How can an antibody grip a helical surface where greasy side chains lie among charged and polar ones? It has to cover the nonpolar patches while leaving each polar group either a partner or access to water. That is the problem posed by this site on CsgE, a curli production assembly/transport component from Salinibacter.

Target sequence: MRGLVVDETITPQGRTFYTEFYGVWQSPPVDGFYTVEVREKPTPGRAALVRVFVNDDVTFQARLQPRTDIAERALQAARRTYGYVRSGQGILQIY

Starting antibody Fv: VH: QVQLVQSGAEVKKPGSSVKVSCKASGGSFSSAIIHWVRQAPGQGLEWIGRIILIMDLTNYNQKFKGRATITADKSTSTAYMELSSLRSEDTAVYYCARGPERSKSILGYWGQGTLVTVSS VL: QIQLTQSPSSLSASVGDRVTITCSASSSVPAIYWYQQKPGKAPKAWIYYTSKLESGVPSRFSGSGSGTDYTLTISSLQPEDFATYYCQQTYPEPVTFGGGTKVEIK

The two are predicted to dock like this:
């Protein structure tokens, strides 16, 4: 499915990031298939490492700490990921 | 704190166009997402579209594609929504809205609304 | 596009009653947002991220749900809670609202 956004987040902070990202995301007008995934790795302490992937390419990552402005990070992630997809990088042909 | 002030009420004839303005003060306009939502008399809320200013992108409800145009002027911190080929069904209060800084997804700040009446 | 079905469309309840409003999505959404609107006024943001109260919203309000089924609950209805409540989702596009639930004090 073109432009599908997949949630792989675990923590409340990661879920918030996904929700904010998902709420502002839109697919660029490109030919081809791609999936956007929001994945999370737990880190020591109360932080979470979130990454945004287009297929297998990381387009954005951030450490989400209690004071992190998660909505701003998600908007930045959406902006960067949009630019990446629009350039045609990492877009799957037929696999 | 963010305030959104809209242009005044308008009476229009079918087939004409209307352009509603929404002047923002407070907060950062360039990082804003400005939405347009309407409410016909006695009806619910209907999303028209939005402009994501930092990405210079617009999205429209398909129902309004071809008739609605959302623009913004960063130098005056003003967003605009123009609706063309007006019909009586377009009679509604038109709102602009944006999210608070902690969330881009909730419409935390609303303009006062602009009544647009379309009648012969 | 996601259809949000609110139930009931209207209700009357007494001060002190527990009131529950449902919002059912035609397919799974990541979150639901709630608005309160009083006659002649713009909507006010009420609940975001499904369950988080906006600033100034009384603690008698709560939100819950996931997937397709979401609720707004007022644990002890007060006279100032007379309003219409709308649910909203933001993705996938277009942004859609529920049809509203009018709460009347009786």
């Amino acid at each position: 499915m073109r432009g599908l956004v997949v949630d792989e987040t675990i923590t409340p902070q990661g879920r918030t990031f996904y929700t904010e990202f998902y709420g502002v995301w839109q697919s660029p007008p490109v030919d081809g298939f791609y999936t956007v995934e929001v994945r999370e790795k737990p880190t020591p302490g109360r932080a979470a490492l979130v990454r945004v992937f287009v297929n297998d390419d990381v387009t954005f990552q951030a450490r989400l700490q209690p004071r992190t402005d998660i909505a701003e990070r998600a908007l930045q992630a959406a902006r960067r990921t949009y630019g990446y997809v629009r350039s045609g990088q990492g877009i799957l042909q037929i696999y | 704190q963010v305030q959104l002030v809209q242009s005044g009420a308008e009476v229009k004839k079918p087939g004409s166009s209307v352009k509603v303005s929404c002047k923002a003060s407070g907060g950062s306009f360039s990082s804003a997402i400005i939405h347009w939502v309407r409410q016909a008399p006695g009806q619910g809320l209907e999303w028209i579209g939005r402009i994501i200013l930092i990405m210079d992108l617009t999205n429209y409800n398909q129902k309004f594609k071809g008739r609605a145009t959302i623009t913004a002027d960063k130098s005056t911190s003003t967003a605009y929504m123009e609706l063309s080929s007006l019909r009586s069904e377009d009679t509604a209060v038109y709102y602009c809205a944006r999210g608070p800084e902690r969330s881009k997804s909730i419409l935390g700040y609303w303009g006062q609304g602009t009544l647009v009446t379309v009648s012969s | 596009q996601i259809q949000l079905t609110q139930s009931p469309s209207s209700l009357s309840a007494s001060v002190g009653d527990r009131v529950t409003i449902t919002c059912s999505a035609s397919s799974s959404v990541p979150a639901i947002y709630w608005y309160q609107q009083k006659p002649g006024k713009a909507p006010k943001a009420w609940i975001y991220y499904t369950s988080k109260l906006e600033s100034g919203v009384p603690s008698r309000f709560s939100g819950s749900g996931s997937g397709t089924d979401y609720t707004l609950t007022i644990s002890s209805l007060q006279p100032e809670d007379f309003a219409t409540y709308y649910c909203q989702q933001t993705y996938p596009e277009p942004v859609t609202f529920g049809g509203g639930t009018k709460v009347e004090i009786k």

All structures and outcomes here are computed rather than measured, with each substitution assessed from the interface of a modelled complex. Residues are numbered sequentially along each chain, not by an antibody scheme. Each design is made from the running best, initially the starting Fv, and compared with it.

## Design 1

What does heavy-chain S105L do in CDR-H3?

Result: Predicted binding is much stronger. The serine hydrogen-bonds to target Glu20, whereas leucine lies against target Thr19, Glu20 and Gly23. Glycine has no side chain and probably leaves a hollow on the helix, and filling it appears to be worth more than the lost bond. This design becomes the running best.

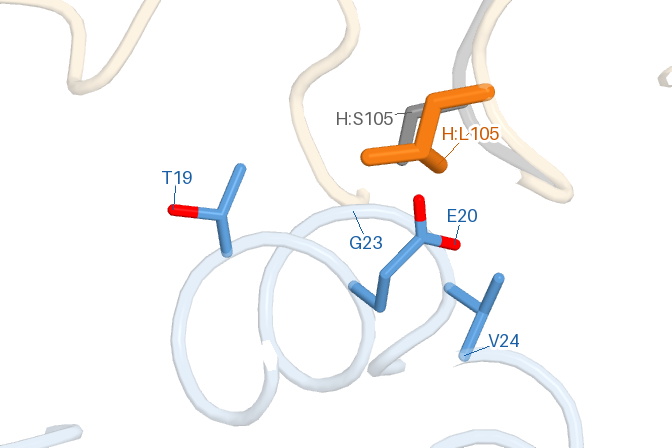
Heavy-chain S105L, with the old side chain gray, the new one orange, and target Thr19, Glu20, Gly23 and Val24 blue. Only one of the repeated predictions is pictured each time, with dashes for its possible hydrogen bonds; the discussion ignores those that don't recur across predictions.

## Design 2

How does heavy-chain L105G fare at the same position?

Result: It is strongly disfavored by the calculation. Glycine removes the side chain that covers target Thr19, Glu20 and Gly23. The model cannot place this variant reliably, so lost packing is an inferred cause. Leucine stays.

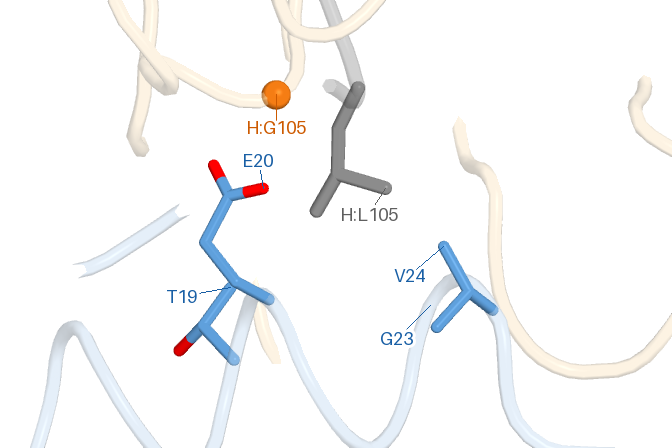
Heavy-chain L105G, laid onto the earlier design's pose, with target Thr19, Glu20, Gly23 and Val24.

## Design 3

What happens with heavy-chain M55T and L57F together in CDR-H2?

Result: The pair comes out far behind in the prediction and is dropped. In the running best, the methionine rests on target Ala78, Arg79 and Tyr82, and the leucine on target Gln26 and Tyr82. Threonine may be too short or phenylalanine too bulky, but there is no dependable pose, and this design cannot separate their effects.

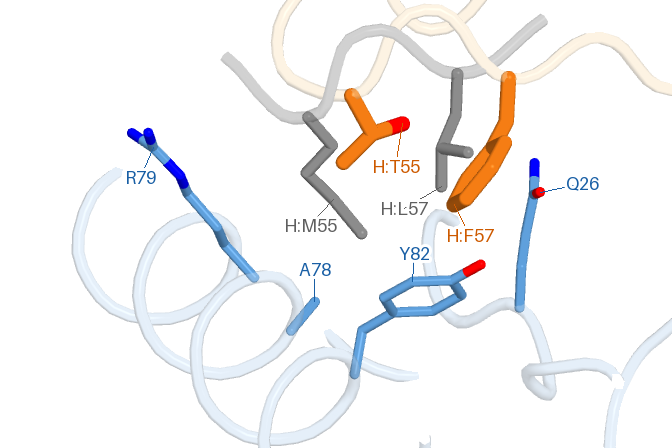
Heavy-chain M55T and L57F with target Gln26, Ala78, Arg79 and Tyr82.

## Design 4

What about heavy-chain M55P alone?

Result: This is a much poorer predicted binder, and its placement is uncertain. Proline probably cannot match methionine's flexible reach across target Ala78, Arg79 and Tyr82, and its ring may also distort the loop. Methionine is retained.

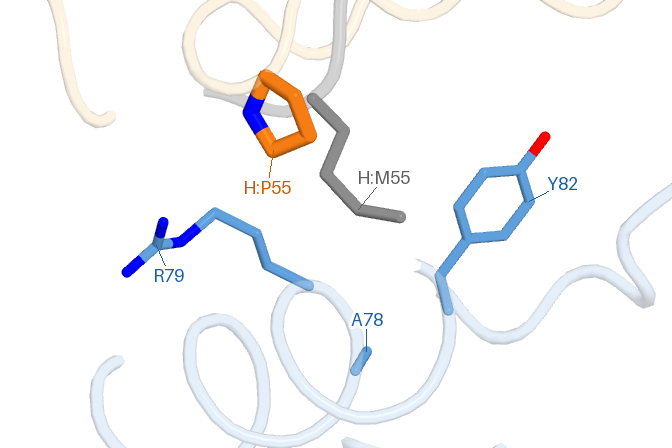
Heavy-chain M55P, laid onto the earlier design's pose, with target Ala78, Arg79 and Tyr82.

## Design 5

What follows from heavy-chain N59G in CDR-H2 and L105I in CDR-H3?

Result: Predicted binding is about the same, and neither is kept. Isoleucine covers target Thr19, Glu20 and Gly23 as leucine does. Glycine loses asparagine's hydrogen bond to target Gln26, but heavy-chain Arg50 and light-chain Glu93 now bond to that residue, possibly compensating. The arginine gives up its bond to the target Gly23 backbone. Elsewhere, light-chain Pro30 meets target Tyr22, and heavy-chain Met55 leaves target Ala78.

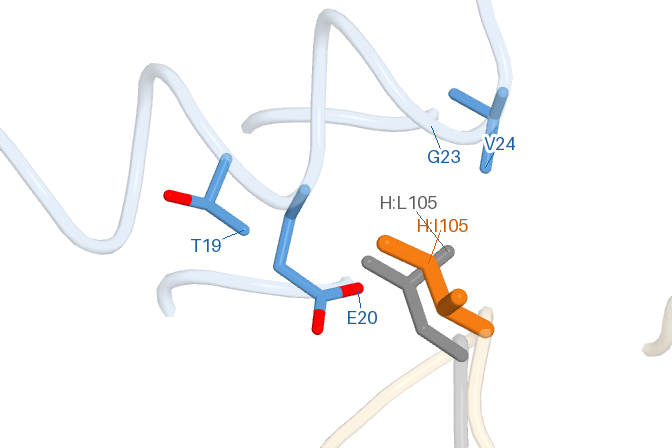
Heavy-chain L105I with target Thr19, Glu20, Gly23 and Val24.

## Design 6

How does heavy-chain L57N affect the interface?

Result: Predicted binding is much weaker, so leucine stays. Asparagine only grazes target Gln26 and Tyr82, where leucine sits closely. The bond from heavy-chain Arg50 to the target Gly23 backbone also goes, as does the contact of heavy-chain Met55 with target Ala78. Since the side chains are similar in size, nonpolar character seems to matter here.

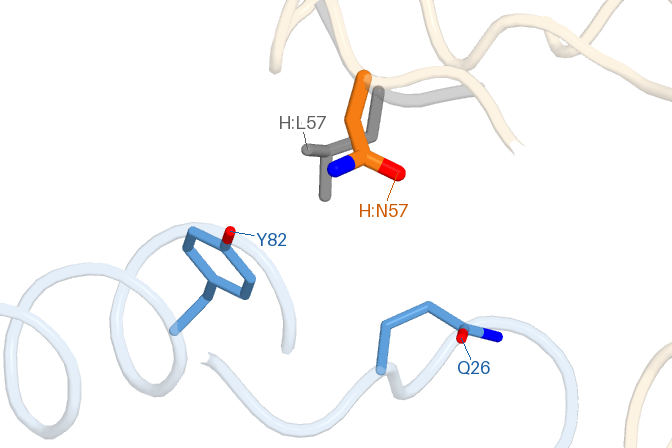
Heavy-chain L57N with target Gln26 and Tyr82.

## Design 7

What does light-chain P30L do in CDR-L1?

Result: The design is expected to be a stronger binder. Although the proline touches the target in the starting Fv, it has no consistent contact in the running best. Leucine reaches target Tyr18, Thr19 and Tyr22, plausibly burying hydrocarbon against the aromatic rings. It is carried forward alongside heavy-chain Leu105.

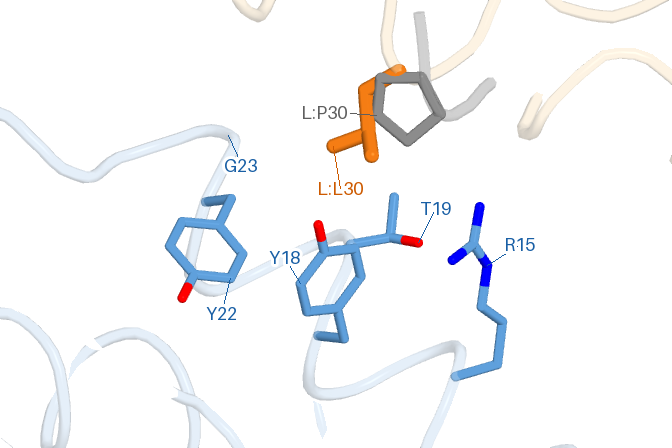
Light-chain P30L with target Arg15, Tyr18, Thr19, Tyr22 and Gly23.

## Design 8

What is the effect of heavy-chain N59S?

Result: The prediction is essentially level, and asparagine stays. The shorter serine loses the hydrogen bond to target Gln26, while heavy-chain Arg50 switches from the target Gly23 backbone to that glutamine. As in design 5, a neighbor seems able to stand in.

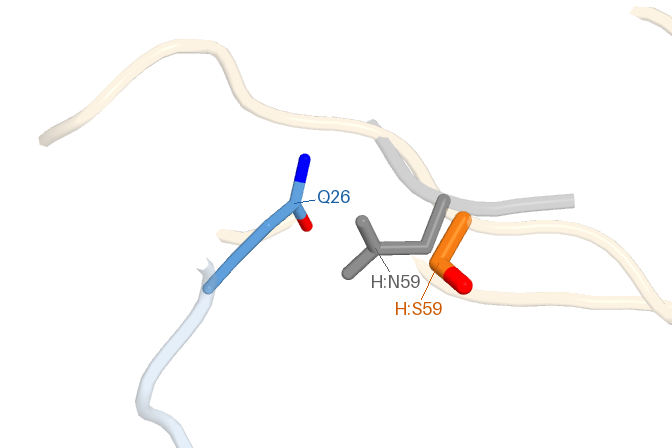
Heavy-chain N59S with target Gln26.

## Design 9

How do heavy-chain S31M in CDR-H1 and L57F in CDR-H2 fare together?

Result: The calculation shows no clear preference, and neither is kept. Methionine settles against target Glu72 and Leu75, which serine hardly reaches. Heavy-chain Lys104 loses its salt bridge to target Glu72, while heavy-chain Glu101 no longer sits close to the like-charged target Asp69, so gains and losses may cancel. Phenylalanine preserves contact with target Gln26 and Tyr82, which suggests, without proving, that heavy-chain M55T is the liability in design 3.

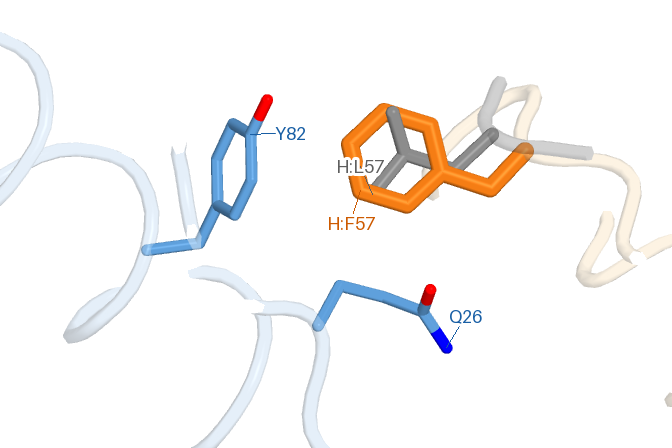
Heavy-chain L57F with target Gln26 and Tyr82.

## Design 10

What happens with heavy-chain K104W in CDR-H3?

Result: It is heavily disfavored by the calculation, and lysine stays. Both residues bond through their backbone to target Glu20 and touch target Ala71. Tryptophan adds packing against target Val24 and Leu75 and a bond to the target Ala71 backbone, but forfeits the salt bridge to target Glu72. Design 9 loses that bridge without an overall penalty, so the contacts do not fully explain this outcome. A rigid, uncharged ring may suit the space less well than a flexible cation.

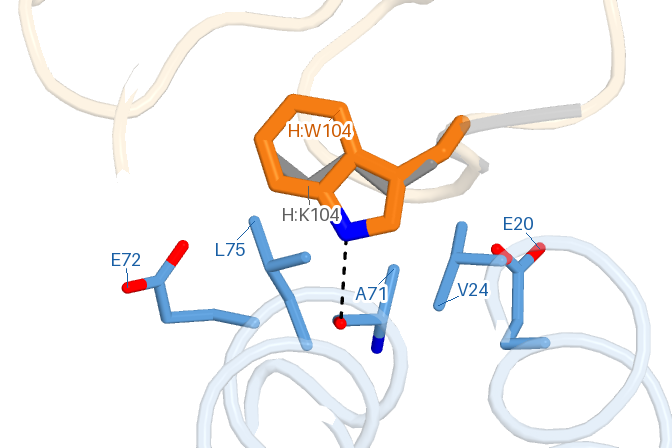
Heavy-chain K104W with target Glu20, Val24, Ala71, Glu72 and Leu75.

## Design 11

What comes of heavy-chain P100G in CDR-H3 with light-chain Y91T in CDR-L3?

Result: The pair comes out ahead in the prediction and joins the running best. Threonine keeps tyrosine's contact with target Tyr22, and light-chain Pro92 now meets that ring too. Heavy-chain position 100 has no consistent target contact before or after. The close approach of heavy-chain Glu101 to target Asp69 disappears, as does the packing of heavy-chain Ile33 against target Val24 and of light-chain Tyr49 against target Thr19. A freer loop and a smaller side chain may let the interface resettle, but neither substitution can be credited alone.

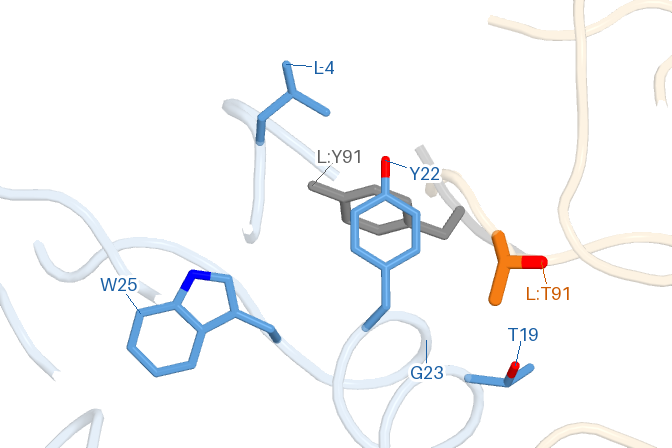
Light-chain Y91T with target Leu4, Thr19, Tyr22, Gly23 and Trp25.

## Design 12

What about heavy-chain N59S combined with heavy-chain E101R in CDR-H3?

Result: Predicted binding hardly moves, and neither is kept. Heavy-chain Arg50 again leaves target Gly23 to take over the bond to target Gln26. The new arginine, like the glutamate it replaces, only brushes target Asp69, so the charge reversal creates no salt bridge. Light-chain Thr91 gains contact with target Gly23, while light-chain Pro92 loses target Tyr22.

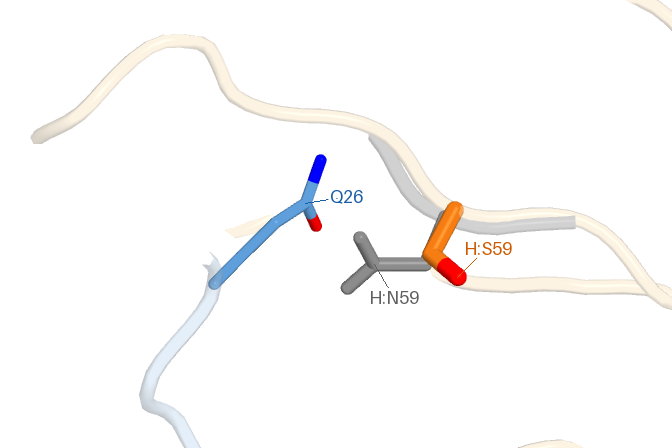
Heavy-chain N59S with target Gln26.

## Design 13

What do heavy-chain S31R in CDR-H1 and I54L in CDR-H2 do together?

Result: The design is a comparable predicted binder and is not adopted. Arginine forms a salt bridge with target Glu72, and leucine reproduces isoleucine's packing against target Leu75 and Arg79. The new bridge may only repay the cost of taking its charges partly out of water.

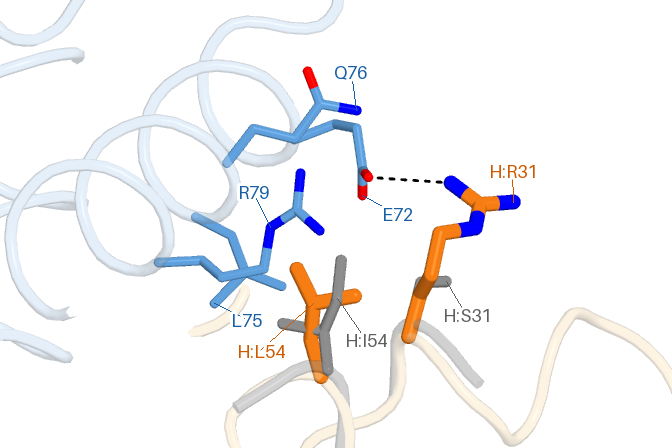
Heavy-chain S31R and I54L with target Glu72, Leu75, Gln76 and Arg79.

## Design 14

How does heavy-chain S28N fare in CDR-H1?

Result: It roughly ties with the running best in the prediction. Neither side chain holds a contact with the target, which probably accounts for the indifference. Serine stays.

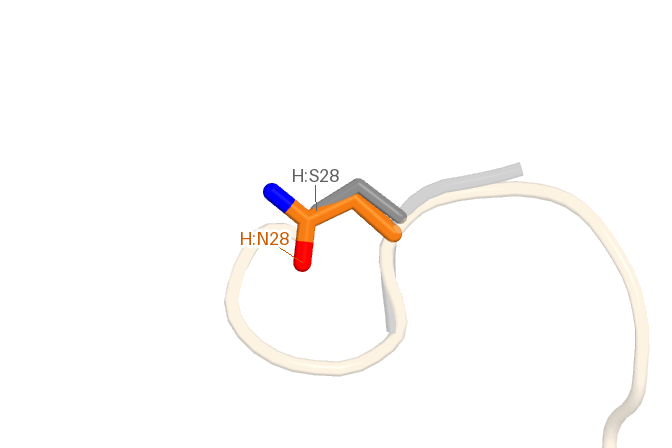
Heavy-chain S28N, with no target residue near enough to draw.

## Design 15

What is the effect of heavy-chain L57V?

Result: Expected binding is much the same, and leucine is retained. Valine is shorter but still lies against target Gln26 and Tyr82. Taken with the phenylalanine and asparagine variants, this suggests that the position depends more on hydrophobicity than on exact size.

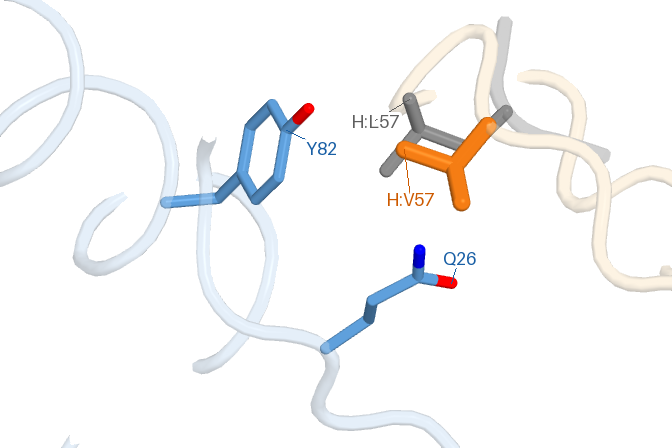
Heavy-chain L57V with target Gln26 and Tyr82.

## Design 16

What follows from heavy-chain S103K in CDR-H3 with light-chain P92Y in CDR-L3?

Result: Predicted binding is weaker, and both are dropped. Lysine loses serine's hydrogen bond to target Glu20 and, despite its opposite charge, only skims that residue and target Ala71. Tyrosine keeps proline's contact with target Tyr22. Heavy-chain Arg102 gains bonds to the backbone of target Arg67 and Thr68 and contact with target Asp69, while heavy-chain Leu57 leaves target Gln26. The lost serine bond is a plausible cause, though neither substitution is tested alone.

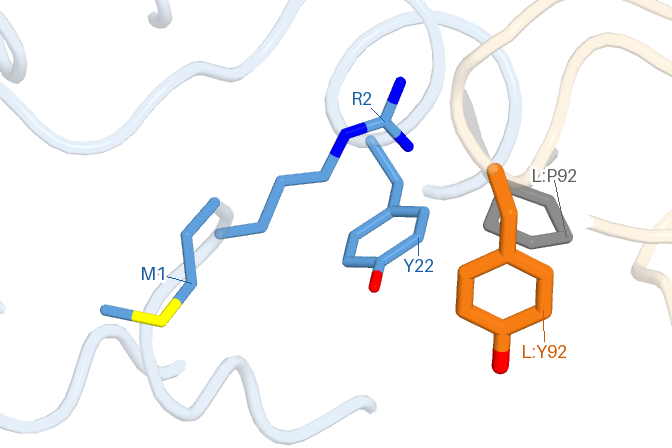
Light-chain P92Y with target Met1, Arg2 and Tyr22.

## Design 17

What does heavy-chain I54E do?

Result: The calculation finds little difference, so isoleucine stays. Glutamate maintains the packing against target Leu75 and Arg79 but brings its negative charge near target Glu72. The nearby arginine's positive charge may offset that repulsion.

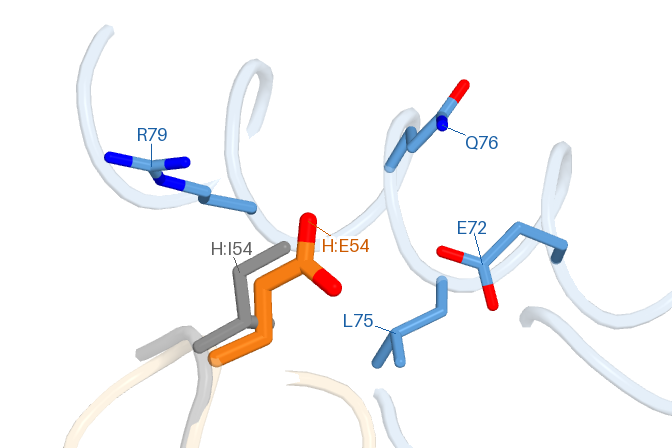
Heavy-chain I54E with target Glu72, Leu75, Gln76 and Arg79.

## Design 18

What happens with heavy-chain S31K?

Result: Predicted binding is about unchanged, and serine stays. Lysine makes a salt bridge to target Glu72, which serine scarcely touches, but heavy-chain Lys104 loses its own bridge to that residue. The glutamate apparently just exchanges partners.

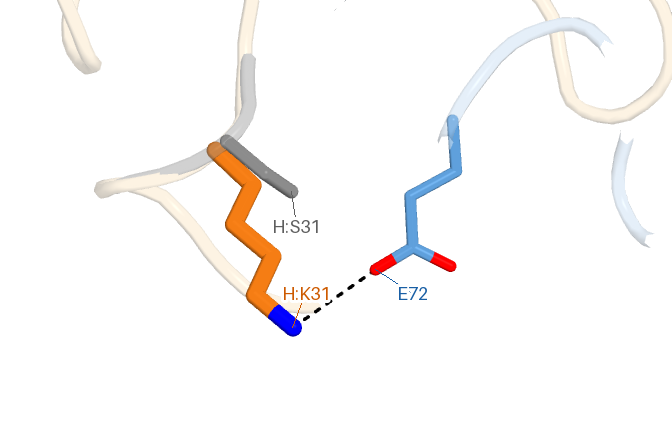
Heavy-chain S31K with target Glu72.

## Which design is best overall?

Design 11 is the overall best, carrying heavy-chain P100G and S105L with light-chain P30L and Y91T. It is a far better predicted binder than the starting Fv, and its interface is modelled with confidence.

Final sequence: VH: QVQLVQSGAEVKKPGSSVKVSCKASGGSFSSAIIHWVRQAPGQGLEWIGRIILIMDLTNYNQKFKGRATITADKSTSTAYMELSSLRSEDTAVYYCARGGERSKLILGYWGQGTLVTVSS VL: QIQLTQSPSSLSASVGDRVTITCSASSSVLAIYWYQQKPGKAPKAWIYYTSKLESGVPSRFSGSGSGTDYTLTISSLQPEDFATYYCQQTTPEPVTFGGGTKVEIK

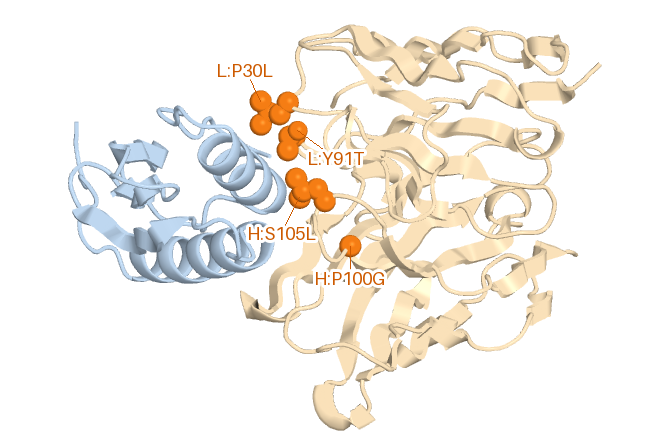
The final complex, with the target pale blue, the binder pale orange, and side chains that differ from the start as orange spheres.

## What does this target want from a binder?

The predictions favor nonpolar cover along the target helix from Tyr18 to Gly23. That means leucine, or probably isoleucine, at heavy-chain 105 and leucine at light-chain 30. Heavy-chain Gly100 and light-chain Thr91 are favored as a pair. Around target Tyr82, the preference is for methionine at heavy-chain 55 and a hydrophobic side chain at heavy-chain 57.

The favored models also give the target's acids polar partners. Heavy-chain Ser103, the heavy-chain Lys104 backbone and light-chain Tyr49 bond to target Glu20, while the lysine's side chain reaches target Glu72. Heavy-chain positions 28, 31, 54, 59 and 101 tolerate the substitutions tried, and a new salt bridge from heavy-chain 31 brings no clear predicted gain.

The calculations argue against glycine at heavy-chain 105, proline and probably threonine at heavy-chain 55, asparagine at heavy-chain 57, tryptophan at heavy-chain 104, and the combination of heavy-chain S103K with light-chain P92Y.